Side-chain changes in a minibinder against a type II secretion system protein E domain

The starting design was a 66-residue minibinder modelled against a bacterial type II secretion system protein E domain-containing protein. The binding outcomes here rest on predicted structures, and nothing was measured.

Target sequence: MGIEGFLVSSSLIGVLAQRLVRVICPKCKEPYAPPQELVDKVPFLADTVTYYGTGCDECRGTGYRGRTGIFELMVITDEIRRLVLERASSDKIRQEAVAGGMQILRESGMQKVKEGDTTIEEVLRVTQEGA

Starting binder sequence: QDKIELRKIGDLGNVPIYEVLDEDKVKDVRKILKVAQEELAKDIDVRLALIEEENGKIKIYFFKEN

Here is the predicted structure of the unmutated complex.
Amino acid sequence: MGIEGFLVSSSLIGVLAQRLVRVICPKCKEPYAPPQELVDKVPFLADTVTYYGTGCDECRGTGYRGRTGIFELMVITDEIRRLVLERASSDKIRQEAVAGGMQILRESGMQKVKEGDTTIEEVLRVTQEGA
Amino acid sequence: QDKIELRKIGDLGNVPIYEVLDEDKVKDVRKILKVAQEELAKDIDVRLALIEEENGKIKIYFFKEN
């Protein structure tokens, strides 16, 4: 019964989802030169410097040290509450949340990439559906 | 002063439940979310937090994925 029982509660005001991404190791952090194919798929790479870790003793060759959270917040508005009471699909509830300004996990993660905290690969890894 | 404090008040199975202290300071949902995010960072297994308000009291439930 997961969170569905809480979603029908009149006292629920927010739902926060989290995924963890690895943080670029500060000791071997360097500017990333993305291939054009990736720039085509991720347009902000054309004019935003992003980074990666080359690998060093501090990070045991991985290029990463530590983790940080990326988040998706759904504020429980009256409209979302109505949709829940009507037993609307999770897709419809999610669409309403996005229309109301919810930043989805991938967008939260891409902001961390722009800030130099993590890599595109990490964000895609934790936000990719299916395999 | 900038810190919002949480007190653990119980568990629902393996879901810890926290109450937000200093309720008058925490009417801003954004501040409640920041506290929830900081608490989530302490436990890598927590994937979801639910925030409830009832009669001026704020509770946070931290769900783990197993």

The binder's third strand ran alongside a target strand, making backbone hydrogen bonds from Val46, Arg47, Ala49, Ile51 and Glu53 to the target between Ser11 and Gln18. Its first helix laid Leu33, Gln37 and Leu40 against target Leu73, Phe71, Leu16 and Gln18, while loop residue Ile44 touched target Leu20. Each mutant was made from, and compared with, the best design so far, called the baseline. All changes are in the binder.

1. With p.Arg47Pro/p.Glu52Ala, predicted affinity was essentially unchanged. On the pairing strand, Pro47 removed a like charge near target Arg19 and kept the backbone bond to target Gln18, presumably through its carbonyl. Ala52 exchanged target Leu12 for Phe6.

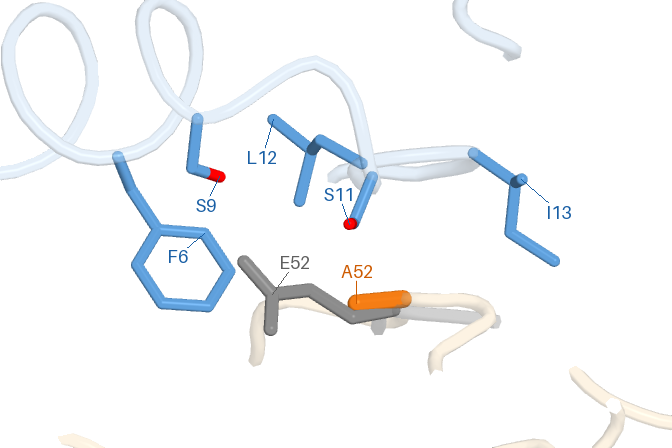
Close-up of p.Glu52Ala near target Phe6, Ser11 and Leu12, with the old side chain gray, the new one orange and target residues blue. Each close-up shows one of several predicted models, with close polar atoms joined by dashes; the text counts only contacts that most of the models share.

2. p.Leu40Phe/p.Ala41Asp left the modelled interaction about as strong. Neither new helix residue touched the target steadily, so Leu40's packing on target Leu16 and Gln18 disappeared. Binder Val29 reached target Ile13, perhaps compensating.

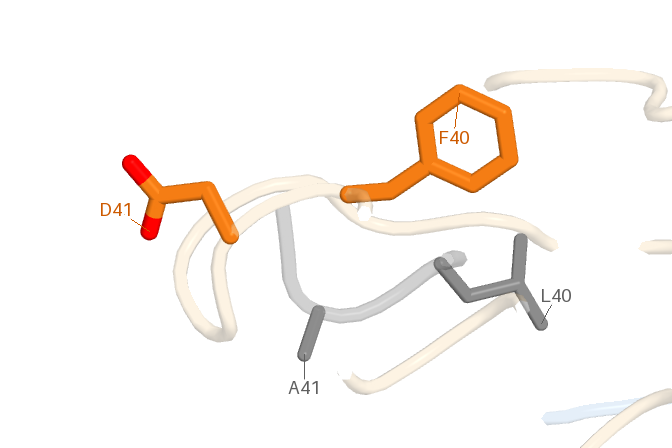
p.Leu40Phe/p.Ala41Asp, with the old binder laid onto the new pose and no target residue close enough to draw.

3. p.Gln37Leu/p.Asp43Ser was expected to bind much like the baseline. Leu37 added target Leu16 to the helix's existing contact with target Phe71, a chemically suitable match that brought no evident benefit. Loop residue 43 lost only a glancing contact.

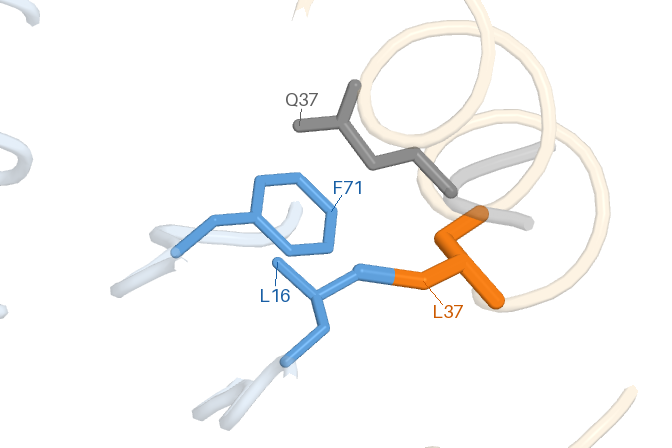
p.Gln37Leu with target Leu16 and Phe71.

4. Predicted affinity held steady with p.Gln37Ile/p.Ile51Val. Ile37 packed against target Leu16 instead of Phe71. Val51, one carbon smaller but still suited to a strand, preserved the backbone bonds and packing with target Ile13 and Gly14.

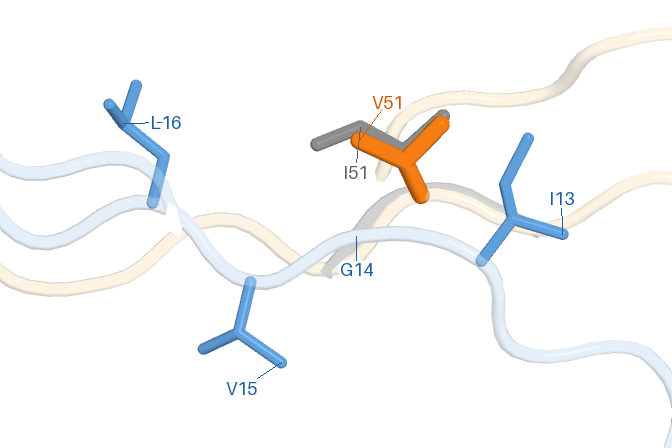
p.Ile51Val beside target Ile13 to Leu16.

5. p.Leu12Tyr/p.Ile51Trp made the modelled interaction far weaker, and the binder could not be placed reliably. Binder Leu12, in the first strand, had only grazed target Phe6, whereas Ile51 lay within the strand pairing. Tryptophan may have crowded that site, although the two changes were not separated.

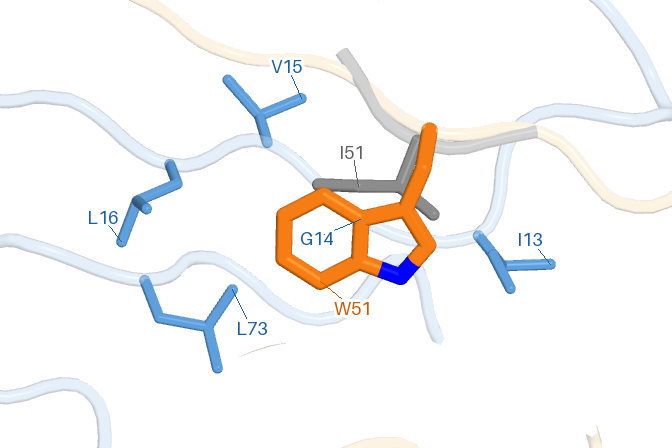
p.Ile51Trp with target Ile13 to Leu16 and Leu73.

6. For p.Arg47Tyr/p.Leu50Ala, predicted affinity barely moved. Tyr47 kept the backbone bond to target Gln18. Ala50 gave up most of leucine's packing on target Ile3, Phe6, Leu12 and Val15, while binder Glu52 gained a hydrogen bond to target Ser9. Filling this hydrophobic patch appeared dispensable.

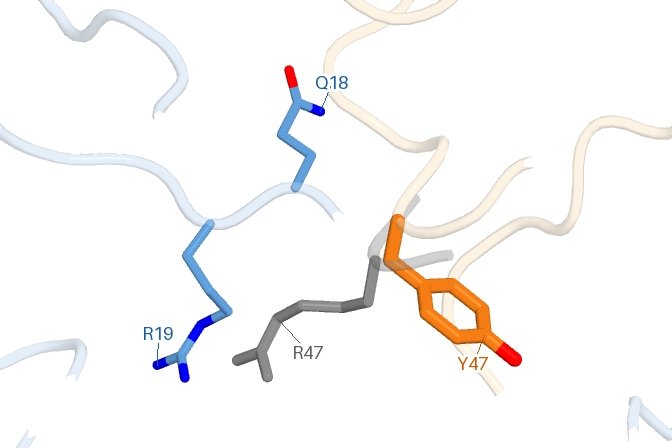
p.Arg47Tyr beside target Gln18 and Arg19.

7. p.Leu48Ala/p.Ile51Pro was expected to be a far weaker binder, with no dependable binding pose. Proline lacks an amide hydrogen and probably disrupted the pairing with target Ile13 and Gly14. Shortening Leu48, which had covered target Ile3, Val15 and Ala17, may also have contributed.

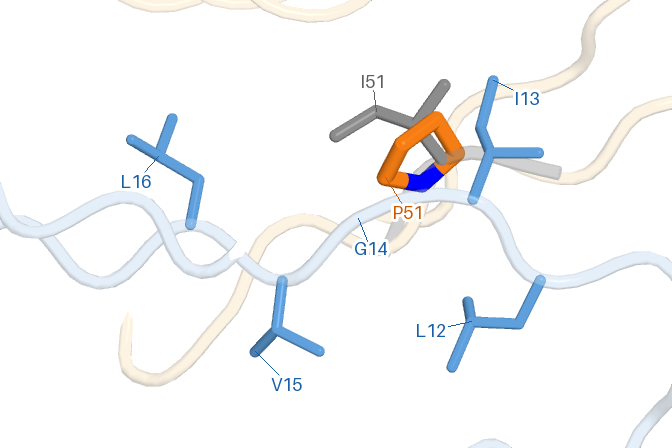
p.Ile51Pro with target Leu12 to Leu16.

8. The modelled interaction changed little with p.Val29Tyr/p.Ile51Val. The longer Tyr29 reached target Val75 from a helix position previously without steady contact. Val51 maintained its backbone bonds but no longer packed on target Gly14, and binder Leu48 lost target Val15.

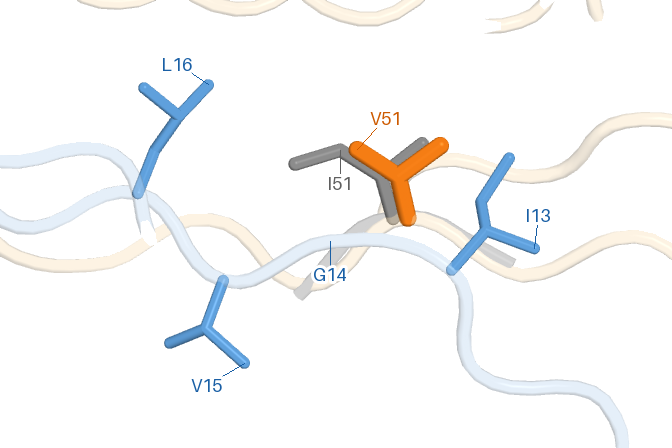
p.Ile51Val against target Ile13 to Leu16.

9. p.Leu50Met/p.Glu52Asn had no clear effect on predicted affinity. Met50 retained the strand's hydrophobic contacts with target Ile3, Phe6 and Leu12 but not Val15, and Asn52 added a hydrogen bond to target Ser11. The original design remained the baseline.

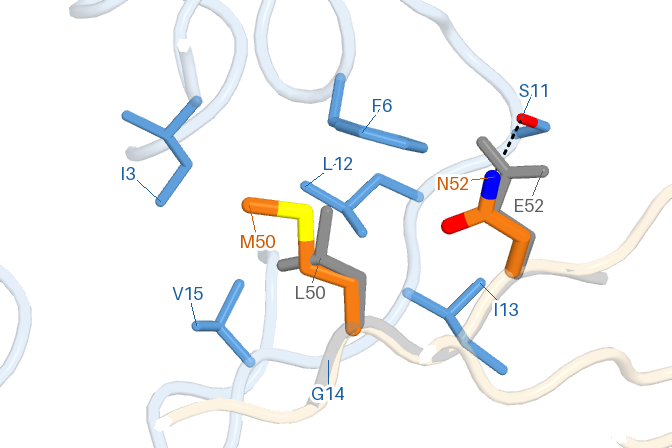
p.Leu50Met/p.Glu52Asn with target Ile3, Phe6, Ser11, Leu12 and Val15.

10. With p.Ile44Tyr/p.Glu53Arg, predicted affinity increased. Tyr44 kept the loop's contact with target Leu20, packed against target Arg67 and hydrogen-bonded to that residue's backbone. Arg53 reversed a charge but, like glutamate, bonded to the backbone of target Ser11 and packed on target Ile13. The loop's longer reach was a plausible explanation, though neither change was tested alone. This mutant became the baseline.

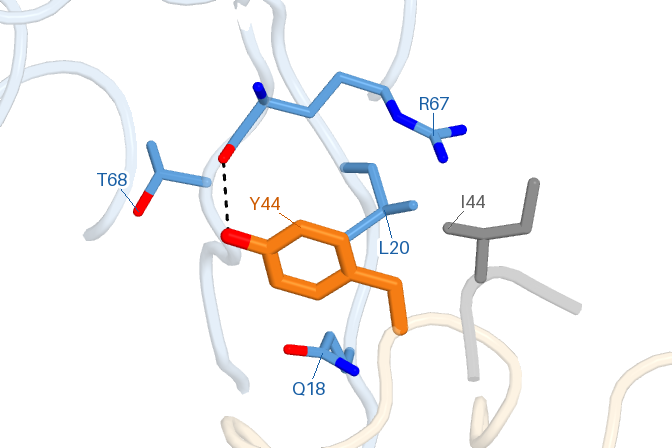
p.Ile44Tyr with target Gln18, Leu20, Arg67 and Thr68.

11. p.Leu33Val/p.Ile51Tyr was expected to bind about as well as the new baseline. Val33 exchanged target Gly14 for Leu16, and binder Leu40 lost its packing. Tyr51 preserved the bonds and contacts with target Ile13 and Gly14, so an aromatic ring could fit here, at least alongside a smaller residue 33.

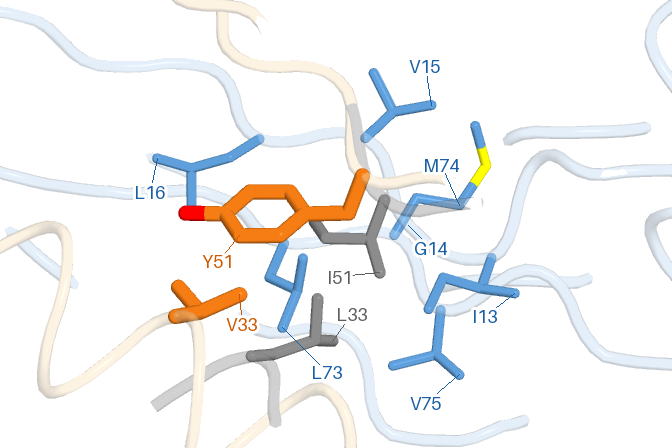
p.Leu33Val/p.Ile51Tyr with target Ile13 to Leu16, Leu73 and Val75.

12. Predicted affinity stayed level with p.Asp43His/p.Leu50Ala. In the loop, His43 gained a backbone-mediated hydrogen bond to target Gln18. Ala50 touched target Phe6 in place of Leu12 and Val15, again suggesting that this position did not need a large side chain.

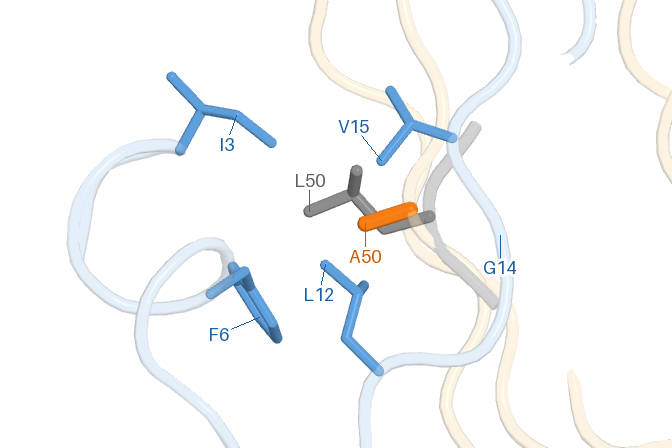
p.Leu50Ala with target Ile3, Phe6, Leu12 and Val15.

13. p.Asp2Pro/p.Tyr44Leu left the modelled interaction comparable in strength. Residue 2 made no steady target contact in either form. Leu44 lost the hydrogen bond but still packed on target Leu20 and Arg67, suggesting that the bond was not essential to the earlier gain.

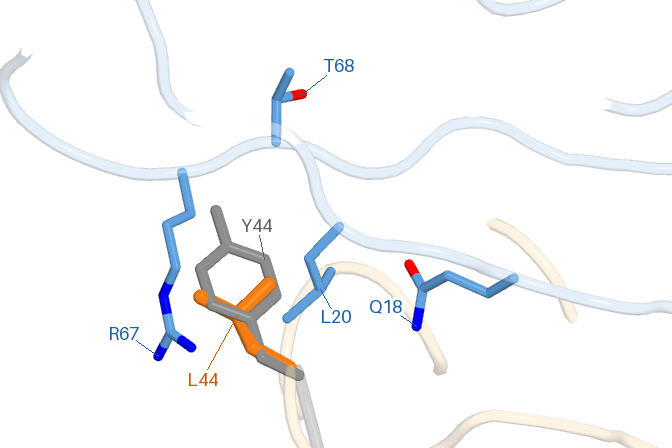
p.Tyr44Leu with target Leu20 and Arg67.

14. No appreciable shift in predicted affinity followed p.Val29Leu/p.Gln37Ser. On the helix, Leu29 firmed up a marginal contact with target Ile13. The small, polar Ser37 traded packing on target Leu16 and Phe71 for a hydrogen bond to target Gln18.

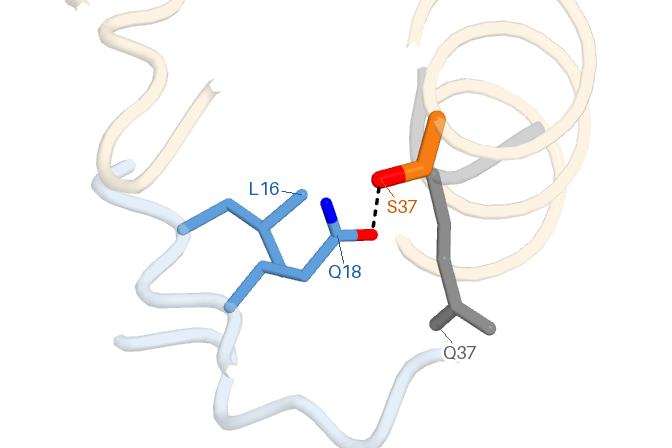
p.Gln37Ser near target Leu16 and Gln18, with the old binder laid onto the new pose.

15. With p.Leu33Phe/p.Leu40Met, the modelled interaction became far stronger. Phe33 added target Ile13 and Val75 to leucine's contacts with Gly14 and Leu73. Met40 added target Ala17 while retaining Leu16, Gln18 and Phe71. Binder Ala41, Leu48 and Ile51 also gained packing. A broad ring and a flexible chain together probably seated the helix more closely on this largely hydrophobic face, but their separate contributions were unknown. Both were carried into the baseline.

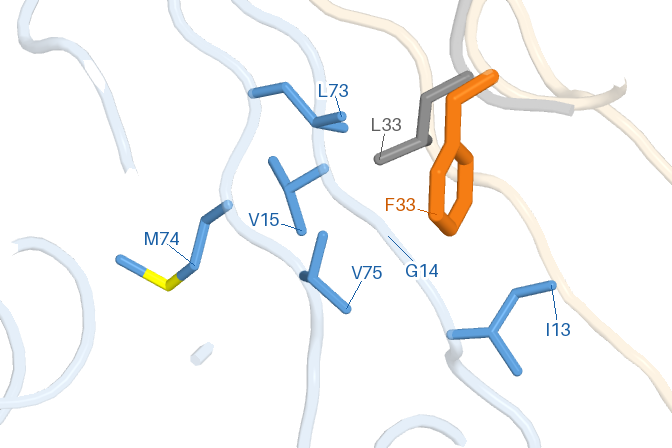
p.Leu33Phe with target Ile13, Gly14, Leu73 and Val75.

16. p.Val29Asp/p.Ile51Val was expected to be neither a stronger nor a weaker binder. Asp29 only brushed target Ile13. Val51 kept its backbone bonds but lost packing on target Gly14 and Leu16, while binder Leu48, Leu50 and Tyr61 gained contacts with target Ile3 or Phe6.

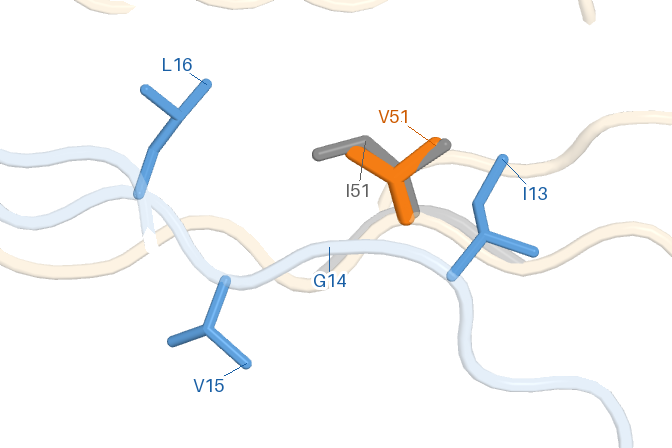
p.Ile51Val alongside target Ile13 to Leu16.

17. Predicted affinity was similar with p.Glu23Leu/p.Ile51Val. Loop residue 23 had no steady target contact before or after. Val51 again preserved the strand pairing while losing target Leu16, and binder Glu52 gained a hydrogen bond to target Ser11.

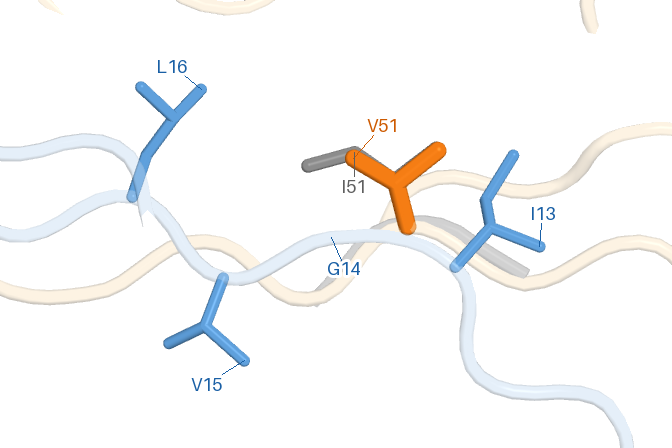
p.Ile51Val near target Ile13 to Leu16.

18. With p.Gln37Val/p.Leu50His, predicted affinity decreased. Val37 retained target Leu16 and Phe71, and His50 added target Phe6 to Leu12 and Val15. However, neighbouring binder residues lost packing: Leu48 on target Val15, and Ala49 and Ile51 on target Leu16. A polar ring in a hydrophobic patch may have unsettled the strand, though valine, which suits helices poorly, could also have contributed. The baseline was kept.

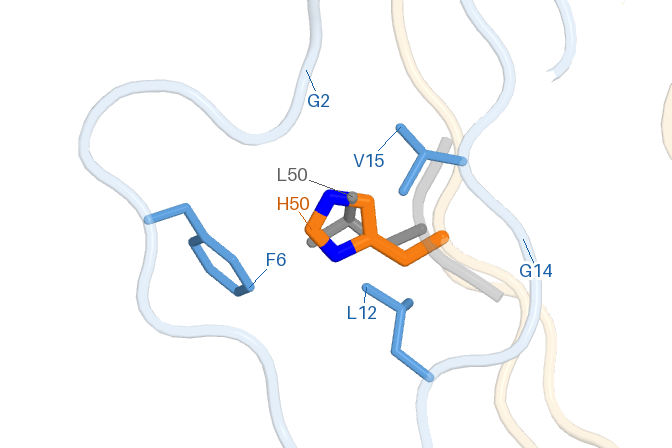
p.Leu50His with target Phe6, Leu12 and Val15.

The best design was mutant 15, carrying p.Leu33Phe/p.Leu40Met/p.Ile44Tyr/p.Glu53Arg. Its interface was predicted with confidence, and it was expected to be a far stronger binder than the starting design.

Final binder sequence: QDKIELRKIGDLGNVPIYEVLDEDKVKDVRKIFKVAQEEMAKDYDVRLALIERENGKIKIYFFKEN

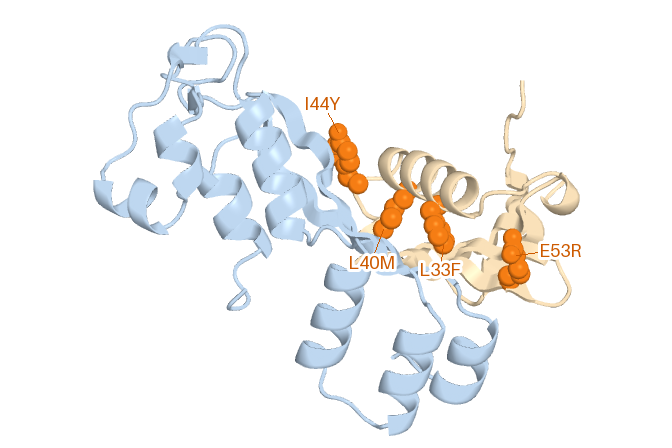
The final complex, with the target pale blue, the binder pale orange and side chains differing from the start as orange spheres.

Overall, the predictions favored an intact backbone pairing between binder residues 46 to 53 and target Ser11 to Gln18, backed by close hydrophobic packing from the helix. The preferred combination was aromatic Phe33 over target Ile13, Gly14, Leu73 and Val75, with flexible Met40 over target Leu16 to Gln18 and Phe71. At binder position 44, tyrosine or leucine reached target Leu20 and Arg67. Arg53 accompanied one gain without a demonstrated role of its own.

Binder position 51 accepted isoleucine, valine or, in one pairing, tyrosine, while positions 29, 37, 47 and 52 tolerated varied chemistry. The predictions argued against proline or tryptophan at 51 and histidine at 50, although each was seen only with a second change (Ala48, Tyr12 and Val37, respectively) that could not be cleared of blame.